A binder for the HPt domain-containing protein from Pseudomonadota has to cover a mostly helical surface of mixed chemistry. Methionines and leucines offer nonpolar packing, but acidic and basic side chains lie close by and need either partners or water. The structures and outcomes described here come from a computational model, so they are plausible predictions that no experiment has checked.

Target sequence: MIKPFILDKSVILERLGGDEEIYSMMLDMFLQDVDNNCAALQAAAASGDQALLQREAHTVKGLLATFSDDAGAAVAFTLEQQARAGRQAEAASLVTAVVARIGEVAGVLRGQSGG

Starting binder, 74 residues: QSEEDYEDFFEDKEEAPLDVLAYRFERPKKGGIKDDKFIKLLKRLLKKIINNENISPHIRELAKRLLKEIDEYQ

In silico complex, binder last:
Amino acid sequence: MIKPFILDKSVILERLGGDEEIYSMMLDMFLQDVDNNCAALQAAAASGDQALLQREAHTVKGLLATFSDDAGAAVAFTLEQQARAGRQAEAASLVTAVVARIGEVAGVLRGQSGG
Amino acid sequence: QSEEDYEDFFEDKEEAPLDVLAYRFERPKKGGIKDDKFIKLLKRLLKKIINNENISPHIRELAKRLLKEIDEYQ
């Protein structure tokens, strides 16, 4: 069980040069892409295409890291490495975990508004 | 191998915003305010990175290359 995601906007903003517009753009991009990223991971795992799963896991790792979800990014990194190694059973359980984490992060991002 | 894995993970954390934005720029997306606003905001971020001496030379060089690609696209 990994650490719950807690949004720290100031840490993220610092890496974006303090730019609120860029922060808002990246937040919107993450939320727009949730369903596609989850479906792509699940489809890649089901297909047995190791290279595709590795690429999709790499993309999600970057997205989670952008929002300082170090724990979620570490799970996606592990998935990337298991896919690279051809360990399909291990990769399949990690896909479930990464999909759940994307949903958790999305939920926090949607709920962050001032009310 | 474990050192390679660590360096790959570490680079993704520092580069993540650039990687995400570069990936989105390189993939065709149709129309709307997002294309123009996205390019404007991306160029603004890249210029900030390029001019910040506290950011590693590696990341500043990536920002320079992406900015050049954007200017050539337009």

Each step mutates the template, meaning the best binder so far, and is compared with it.

## Step 1: K34Y, K37R, K48E

The binder's K48, in helix 2, forms a salt bridge with target D19. K37 grazes target E21, and loop residue K34 has no steady partner. Predicted binding is reduced, and the model cannot place the variant confidently. A glutamate facing an aspartate is a plausible cause, though the three mutations are not separated.

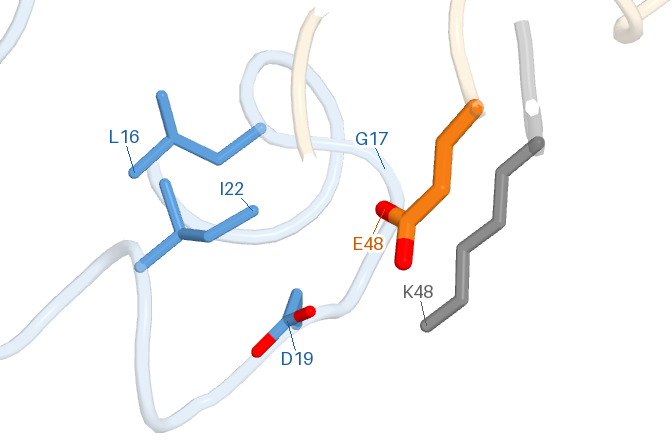
K48E near target L16, G17, D19 and I22, with the old side chain gray, the new one orange and target residues blue. In every panel, a dashed line is a polar contact in that particular model; the text counts only contacts that most of the models share.

## Step 2: R24A, K48N

R24, in binder helix 1, lies against target M29 and pairs with target D33, while K48 pairs with target D19. The variant scores below the template and has no reliable pose. Both replacements are neutral, so the cost may come from giving up salt bridges on two helices.

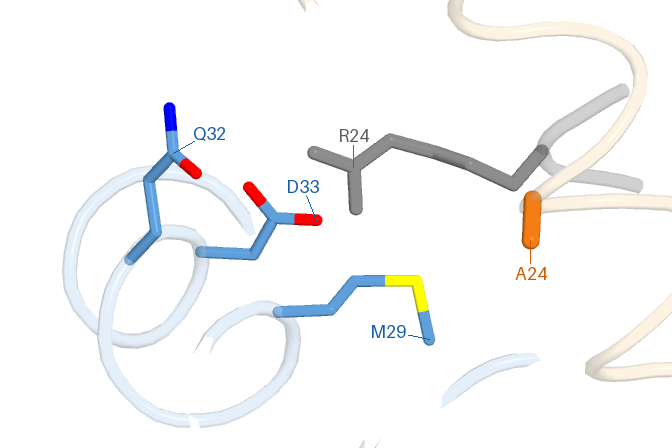
R24A near target M29, Q32 and D33.

## Step 3: V20I, L41I

The binder's V20 packs against target M26 and L63, and its L41 against target E21, I22 and M25. The result is a predicted loss, again with an uncertain placement. Both positions stay nonpolar, which suggests that shape matters, but there are no contacts to show how.

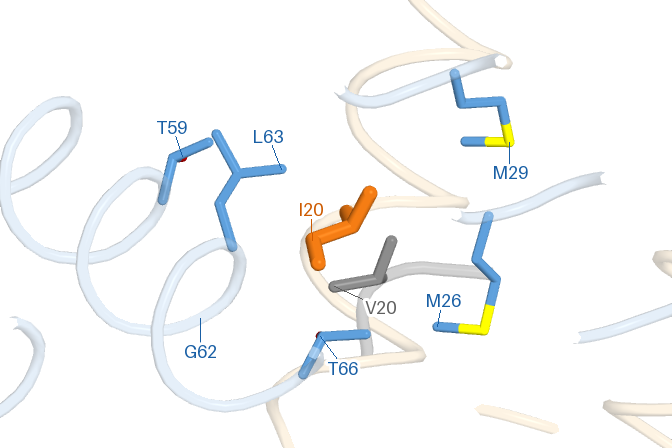
V20I among target M26, M29, T59, G62, L63 and T66.

## Step 4: R44K, L45I

In binder helix 2, R44 bridges target D19 and E21, and L45 rests on target L16 and I22. Predicted binding is improved, and this variant becomes the template.

The binder shifts. K44 keeps the bridge to target E21, I45 moves onto target M25, K48 adds packing and a salt bridge with target E21, and R27 hydrogen-bonds to target N37. Some packing by binder F38 and L41 is lost. The pair may work by seating helix 2 better against the acidic patch.

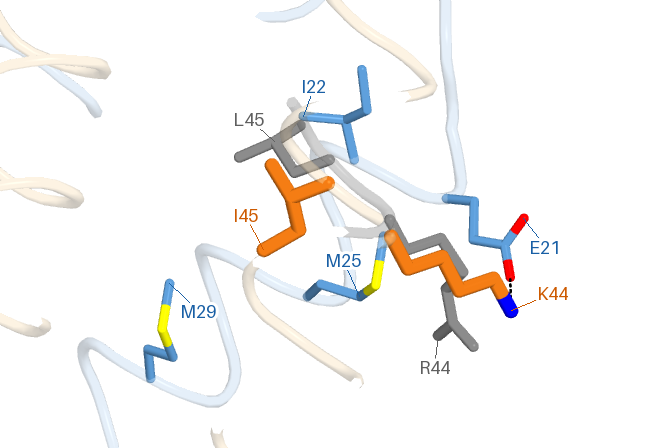
R44K and L45I near target E21, I22, M25 and M29, with the old binder laid onto the new pose.

## Step 5: Q1S, K48L

The binder's terminal Q1 brushes target Q81. K48 now bridges target D19 and E21 and packs along E21, I22 and M25. This variant is inferior by the score. In a shifted pose, L48 touches target L16, and binder K40 picks up target E21. Leucine can mimic lysine's hydrocarbon stem but lacks its charge, which probably explains the loss.

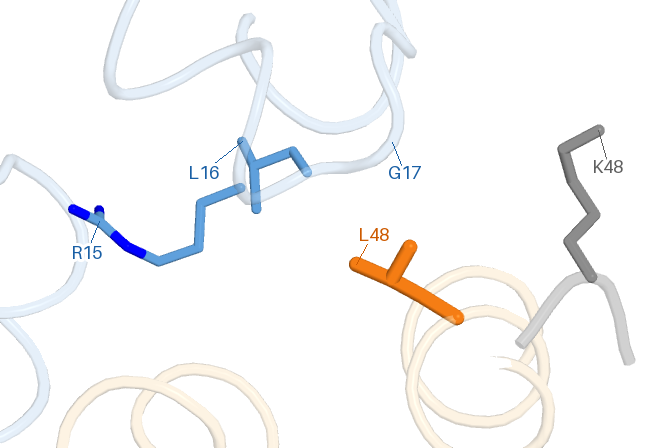
K48L near target R15, L16 and G17.

## Step 6: S2P, K30R

Neither of these binder loop residues has a steady target contact. Predicted binding is essentially unchanged, and the template stays. P2 remains free, and R30 reaches target A40, a peripheral contact that seems to add little.

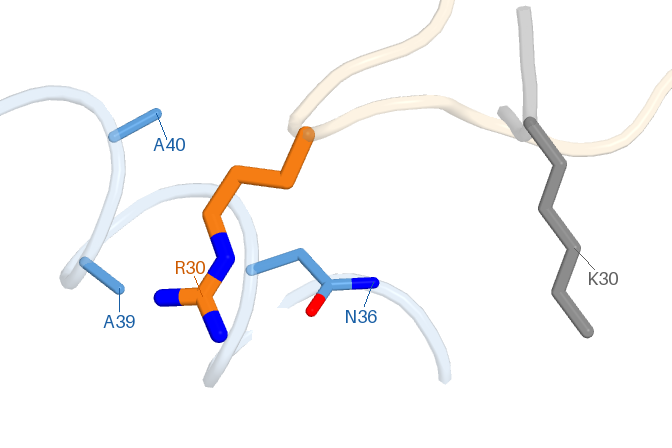
K30R near target N36, A39 and A40.

## Step 7: Y6P, K30R

Y6, early in binder helix 1, only skims target F77, and K30 has no partner. The variant scores about level with the template and is not kept. Neither new residue holds a contact, so the tyrosine ring appears dispensable.

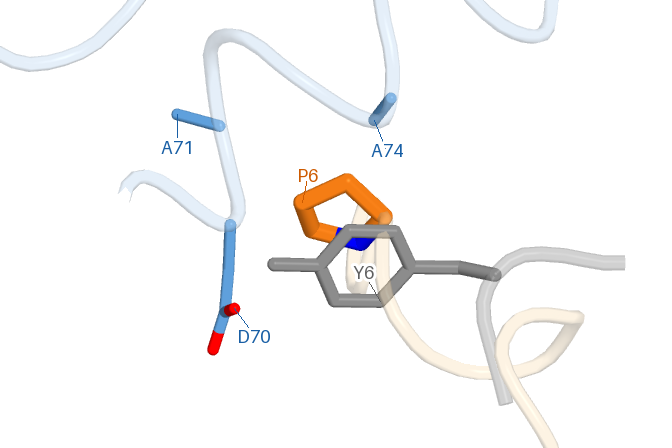
Y6P near target D70, A71 and A74.

## Step 8: R27K, K48L

Binder loop residue R27 hydrogen-bonds to target N37, and K48 holds target D19 and E21. The pair brings a predicted loss. K27 finds a salt bridge with target E56 and L48 meets target L16, but the binder moves, and its F9, L21 and I45 each lose packing. The new bridge apparently cannot offset these losses.

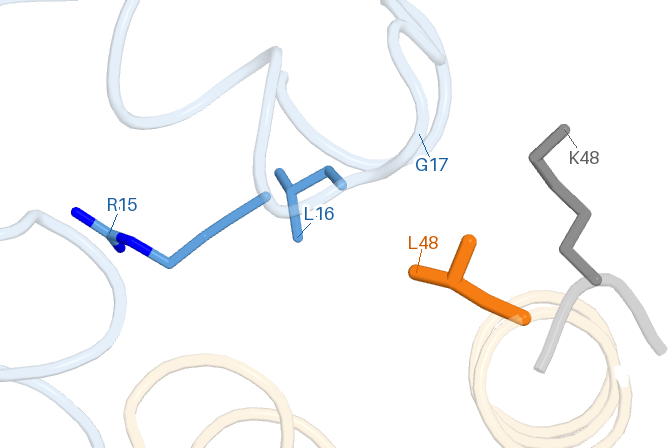
K48L beside target R15, L16 and G17.

## Step 9: F9R, P17L

In binder helix 1, F9 lies on target K61, A73 and F77, and P17 on target L16 and M26. Predicted binding is sharply reduced. R9 finds no steady partner, and L17 contacts target M26 and T66 as the pose changes. Losing the aromatic ring, enlarging the compact proline, or both may unseat the helix.

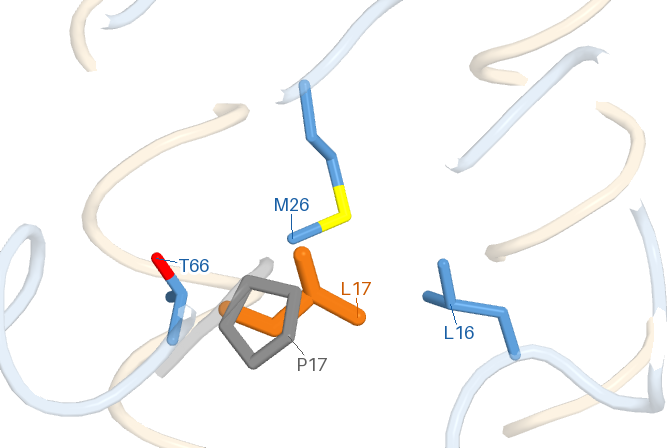
P17L near target L16, M26 and T66.

## Step 10: F10H, K48A, N52D

The binder's F10 has no steady contact, K48 pairs with target D19 and E21, and N52 packs and hydrogen-bonds against the backbone of target G17. The variant scores far below the template, with no dependable pose. Removing a positive charge and adding a negative one near the acidic patch is a likely reason.

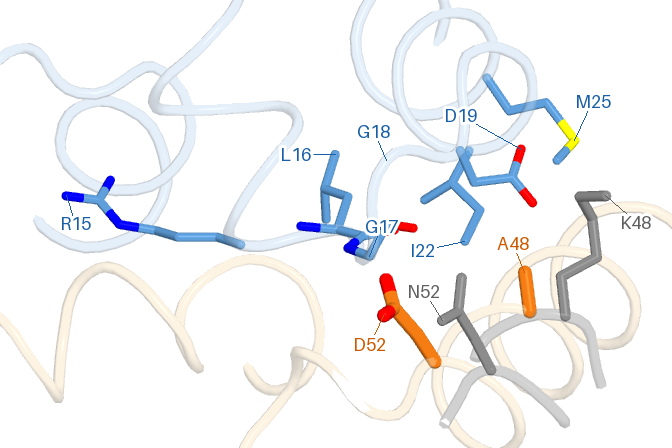
K48A and N52D near target R15, L16, G17, G18, D19, I22 and M25.

## Step 11: Y23A, K48L

Y23, in binder helix 1, rests on target T59, and K48 spans the target's acidic pair. Predicted binding is reduced. A23 still touches target T59, while L48 settles on target L16 and I22. The pose shifts and binder N52 loses its hydrogen bond, as in step 5, pointing toward the shared K48L.

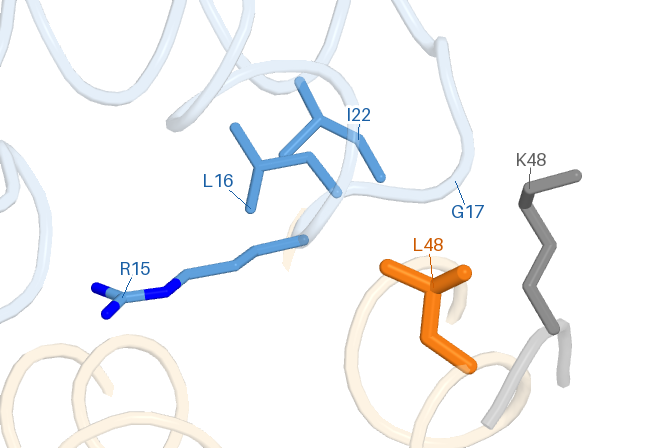
K48L near target R15, L16, G17 and I22.

## Step 12: I49Y, I55Y

The binder's I49, in helix 2, grazes target I22, and loop residue I55 covers target L16 and G17. By the score, the variant is inferior. Y49 packs against target I22 and Y55 hydrogen-bonds to the backbone of target L16, but binder N52 stops packing on target G17. The larger rings may crowd this corner.

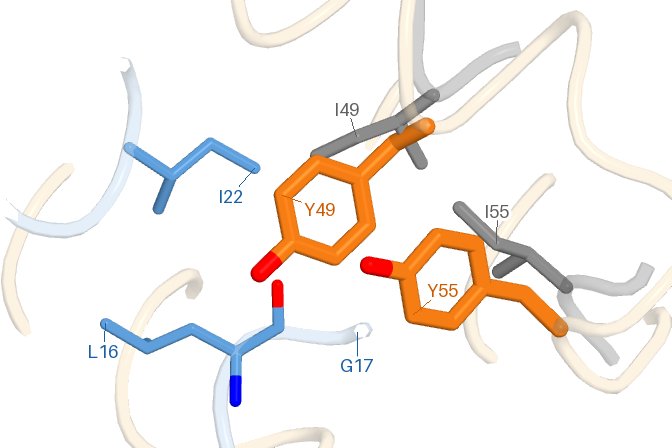
I49Y and I55Y near target L16, G17 and I22.

## Step 13: P17Q, L41A

The binder's P17 sits against target L16 and M26, and its L41 against target M25. A large predicted loss follows. Q17 only brushes target G62 and T66, A41 touches target I22, and the displaced binder's L21 leaves target M26 and M29. A polar residue and a truncated one probably cover this nonpolar surface poorly.

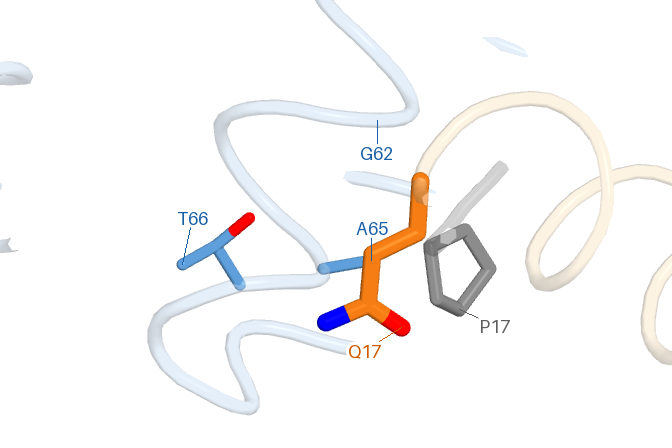
P17Q near target G62, A65 and T66.

## Step 14: A16L, L41I

A16, in binder helix 1, fits against target G62 and A65, and L41 contacts target M25. The variant scores below the template. The new leucine turns to the target's L16, and I41 touches target M25 and M29. Alanine may suit the close approach to glycine better, although L41I, also present in step 3, could be responsible.

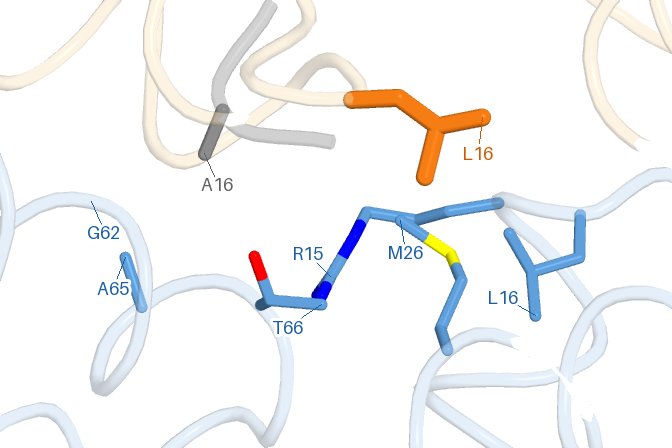
A16L among target R15, L16, M26, G62, A65 and T66.

## Step 15: Q1S, K30R, L42T

The binder's Q1 skims target Q81, while K30 and the helix 2 residue L42 have no steady partners. This is a predicted gain, and all three mutations enter the template.

S1 is free, R30 grazes target N36, and T42 grazes target M29. Binder I33 now packs against target Q32 and makes a backbone hydrogen bond to target D33, and binder F38 reaches target M29, though R27 loses its hydrogen bond. The benefit may be indirect, through a better-seated loop. K30R brought no gain in earlier pairings, which hints at L42T without isolating it.

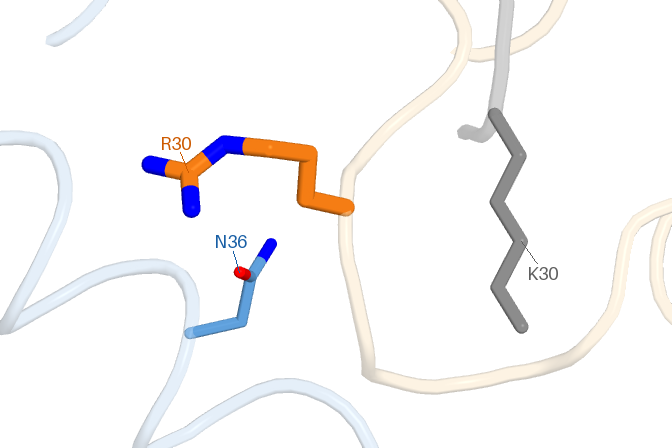
K30R beside target N36.

## Step 16: D35E, E69K

D35 in binder helix 2 and E69 in helix 3 have no steady target contacts. The variant is superior by the score and replaces the template. Neither new side chain engages the target, but binder K29 gains a bridge to target E56, and P17 gains packing on target L16. Direct contacts do not explain the result. Better helix stability or a more positive net charge might.

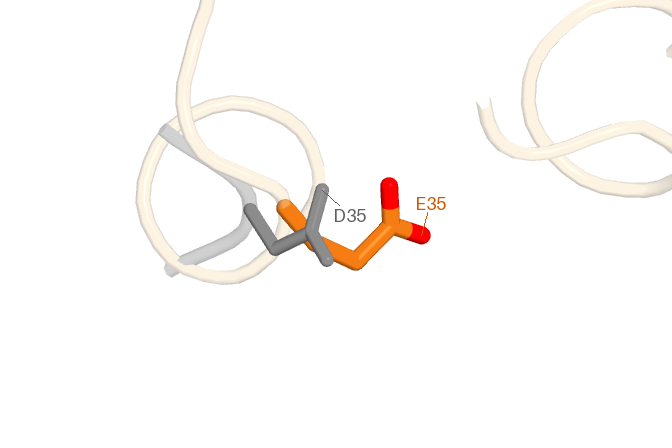
D35E, with no target residue close enough to be drawn.

## Step 17: K13I, Y23A, K48L

K13, in binder helix 1, bridges target D70 and lies against the like-charged target R15. Y23 now rests on target R55 and H58, and K48 still holds target D19 and E21. Predicted binding is greatly reduced, and no pose is trustworthy. Removing salt bridges from both helices along with an aromatic contact probably leaves too little to orient the binder.

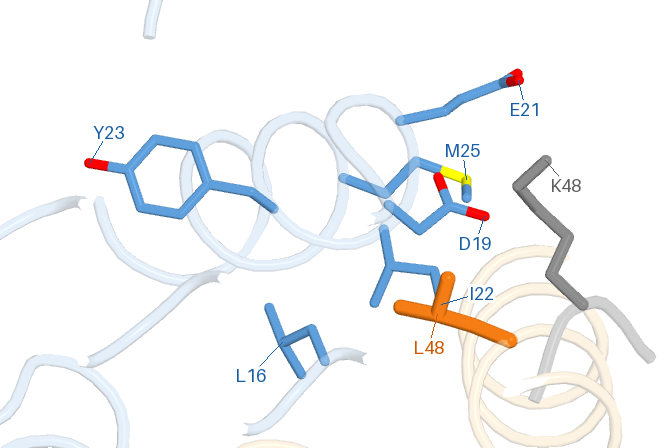
K48L near target L16, D19, E21, I22, Y23 and M25.

## Step 18: D12E, K13I, Y23A

The binder's D12 has no steady contact, K13 pairs with target D70, and Y23 covers target R55 and H58. The outcome is a predicted loss. E12 bridges target K61 but approaches target E80, I13 packs on target A65, and A23 hardly reaches target T59. Binder D19 also loses its hydrogen bond to target H58. The milder loss than in step 17 fits a role for the retained K48, though D12E differs too.

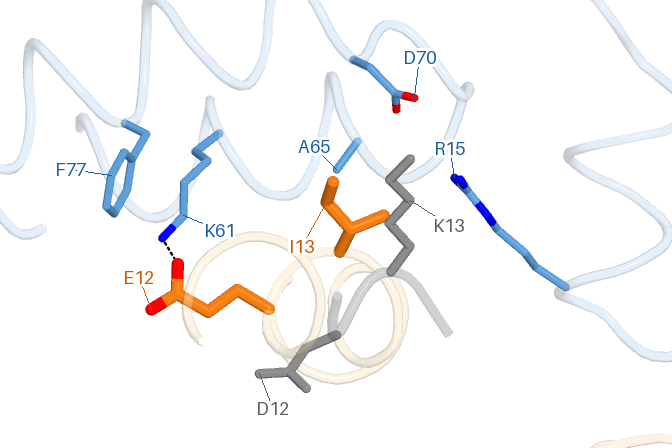
K13I and D12E near target R15, K61, A65, D70 and F77.

## The resulting design

The best design comes from step 16 and carries Q1S, K30R, D35E, L42T, R44K, L45I and E69K. It scores far above the starting binder, with a confidently modelled interface.

Final sequence: SSEEDYEDFFEDKEEAPLDVLAYRFERPKRGGIKEDKFIKLTKKILKKIINNENISPHIRELAKRLLKKIDEYQ

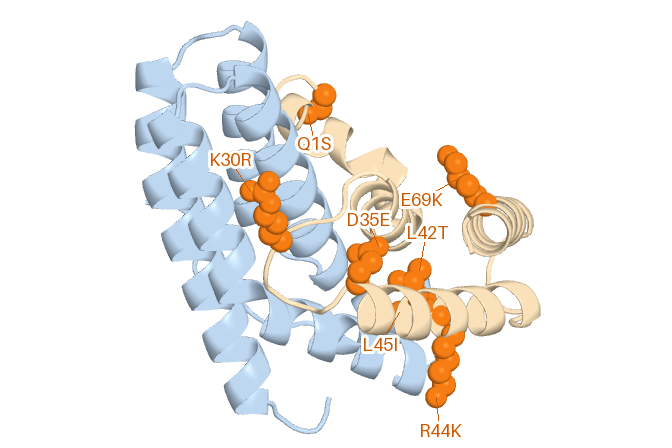
The final complex, with the target pale blue, the binder pale orange and side chains that differ from the start as orange spheres.

## What this target wants

The predictions favor nonpolar coverage of target M25, M26 and M29 by binder L21, I33, F38, L41 and I45. On helix 1, they favor compact A16, P17 and V20 against the target's L16 and its G62–T66 stretch, flanked by aromatic F9 and Y23.

Around this core, the model prefers positive side chains facing target acids: K13 with D70, R24 with D33, K29 with E56, and especially K48 with D19 and E21. Every variant lacking K48 scores lower. Binder N52 and I55 cover target G17, while positions 2 and 6 appear tolerant.

The predictions argue against neutral or acidic residues at binder position 48, larger or polar ones at 17, and added bulk at 16, 49 and 55. Because mutations were always made in combination, each single-position preference remains an inference.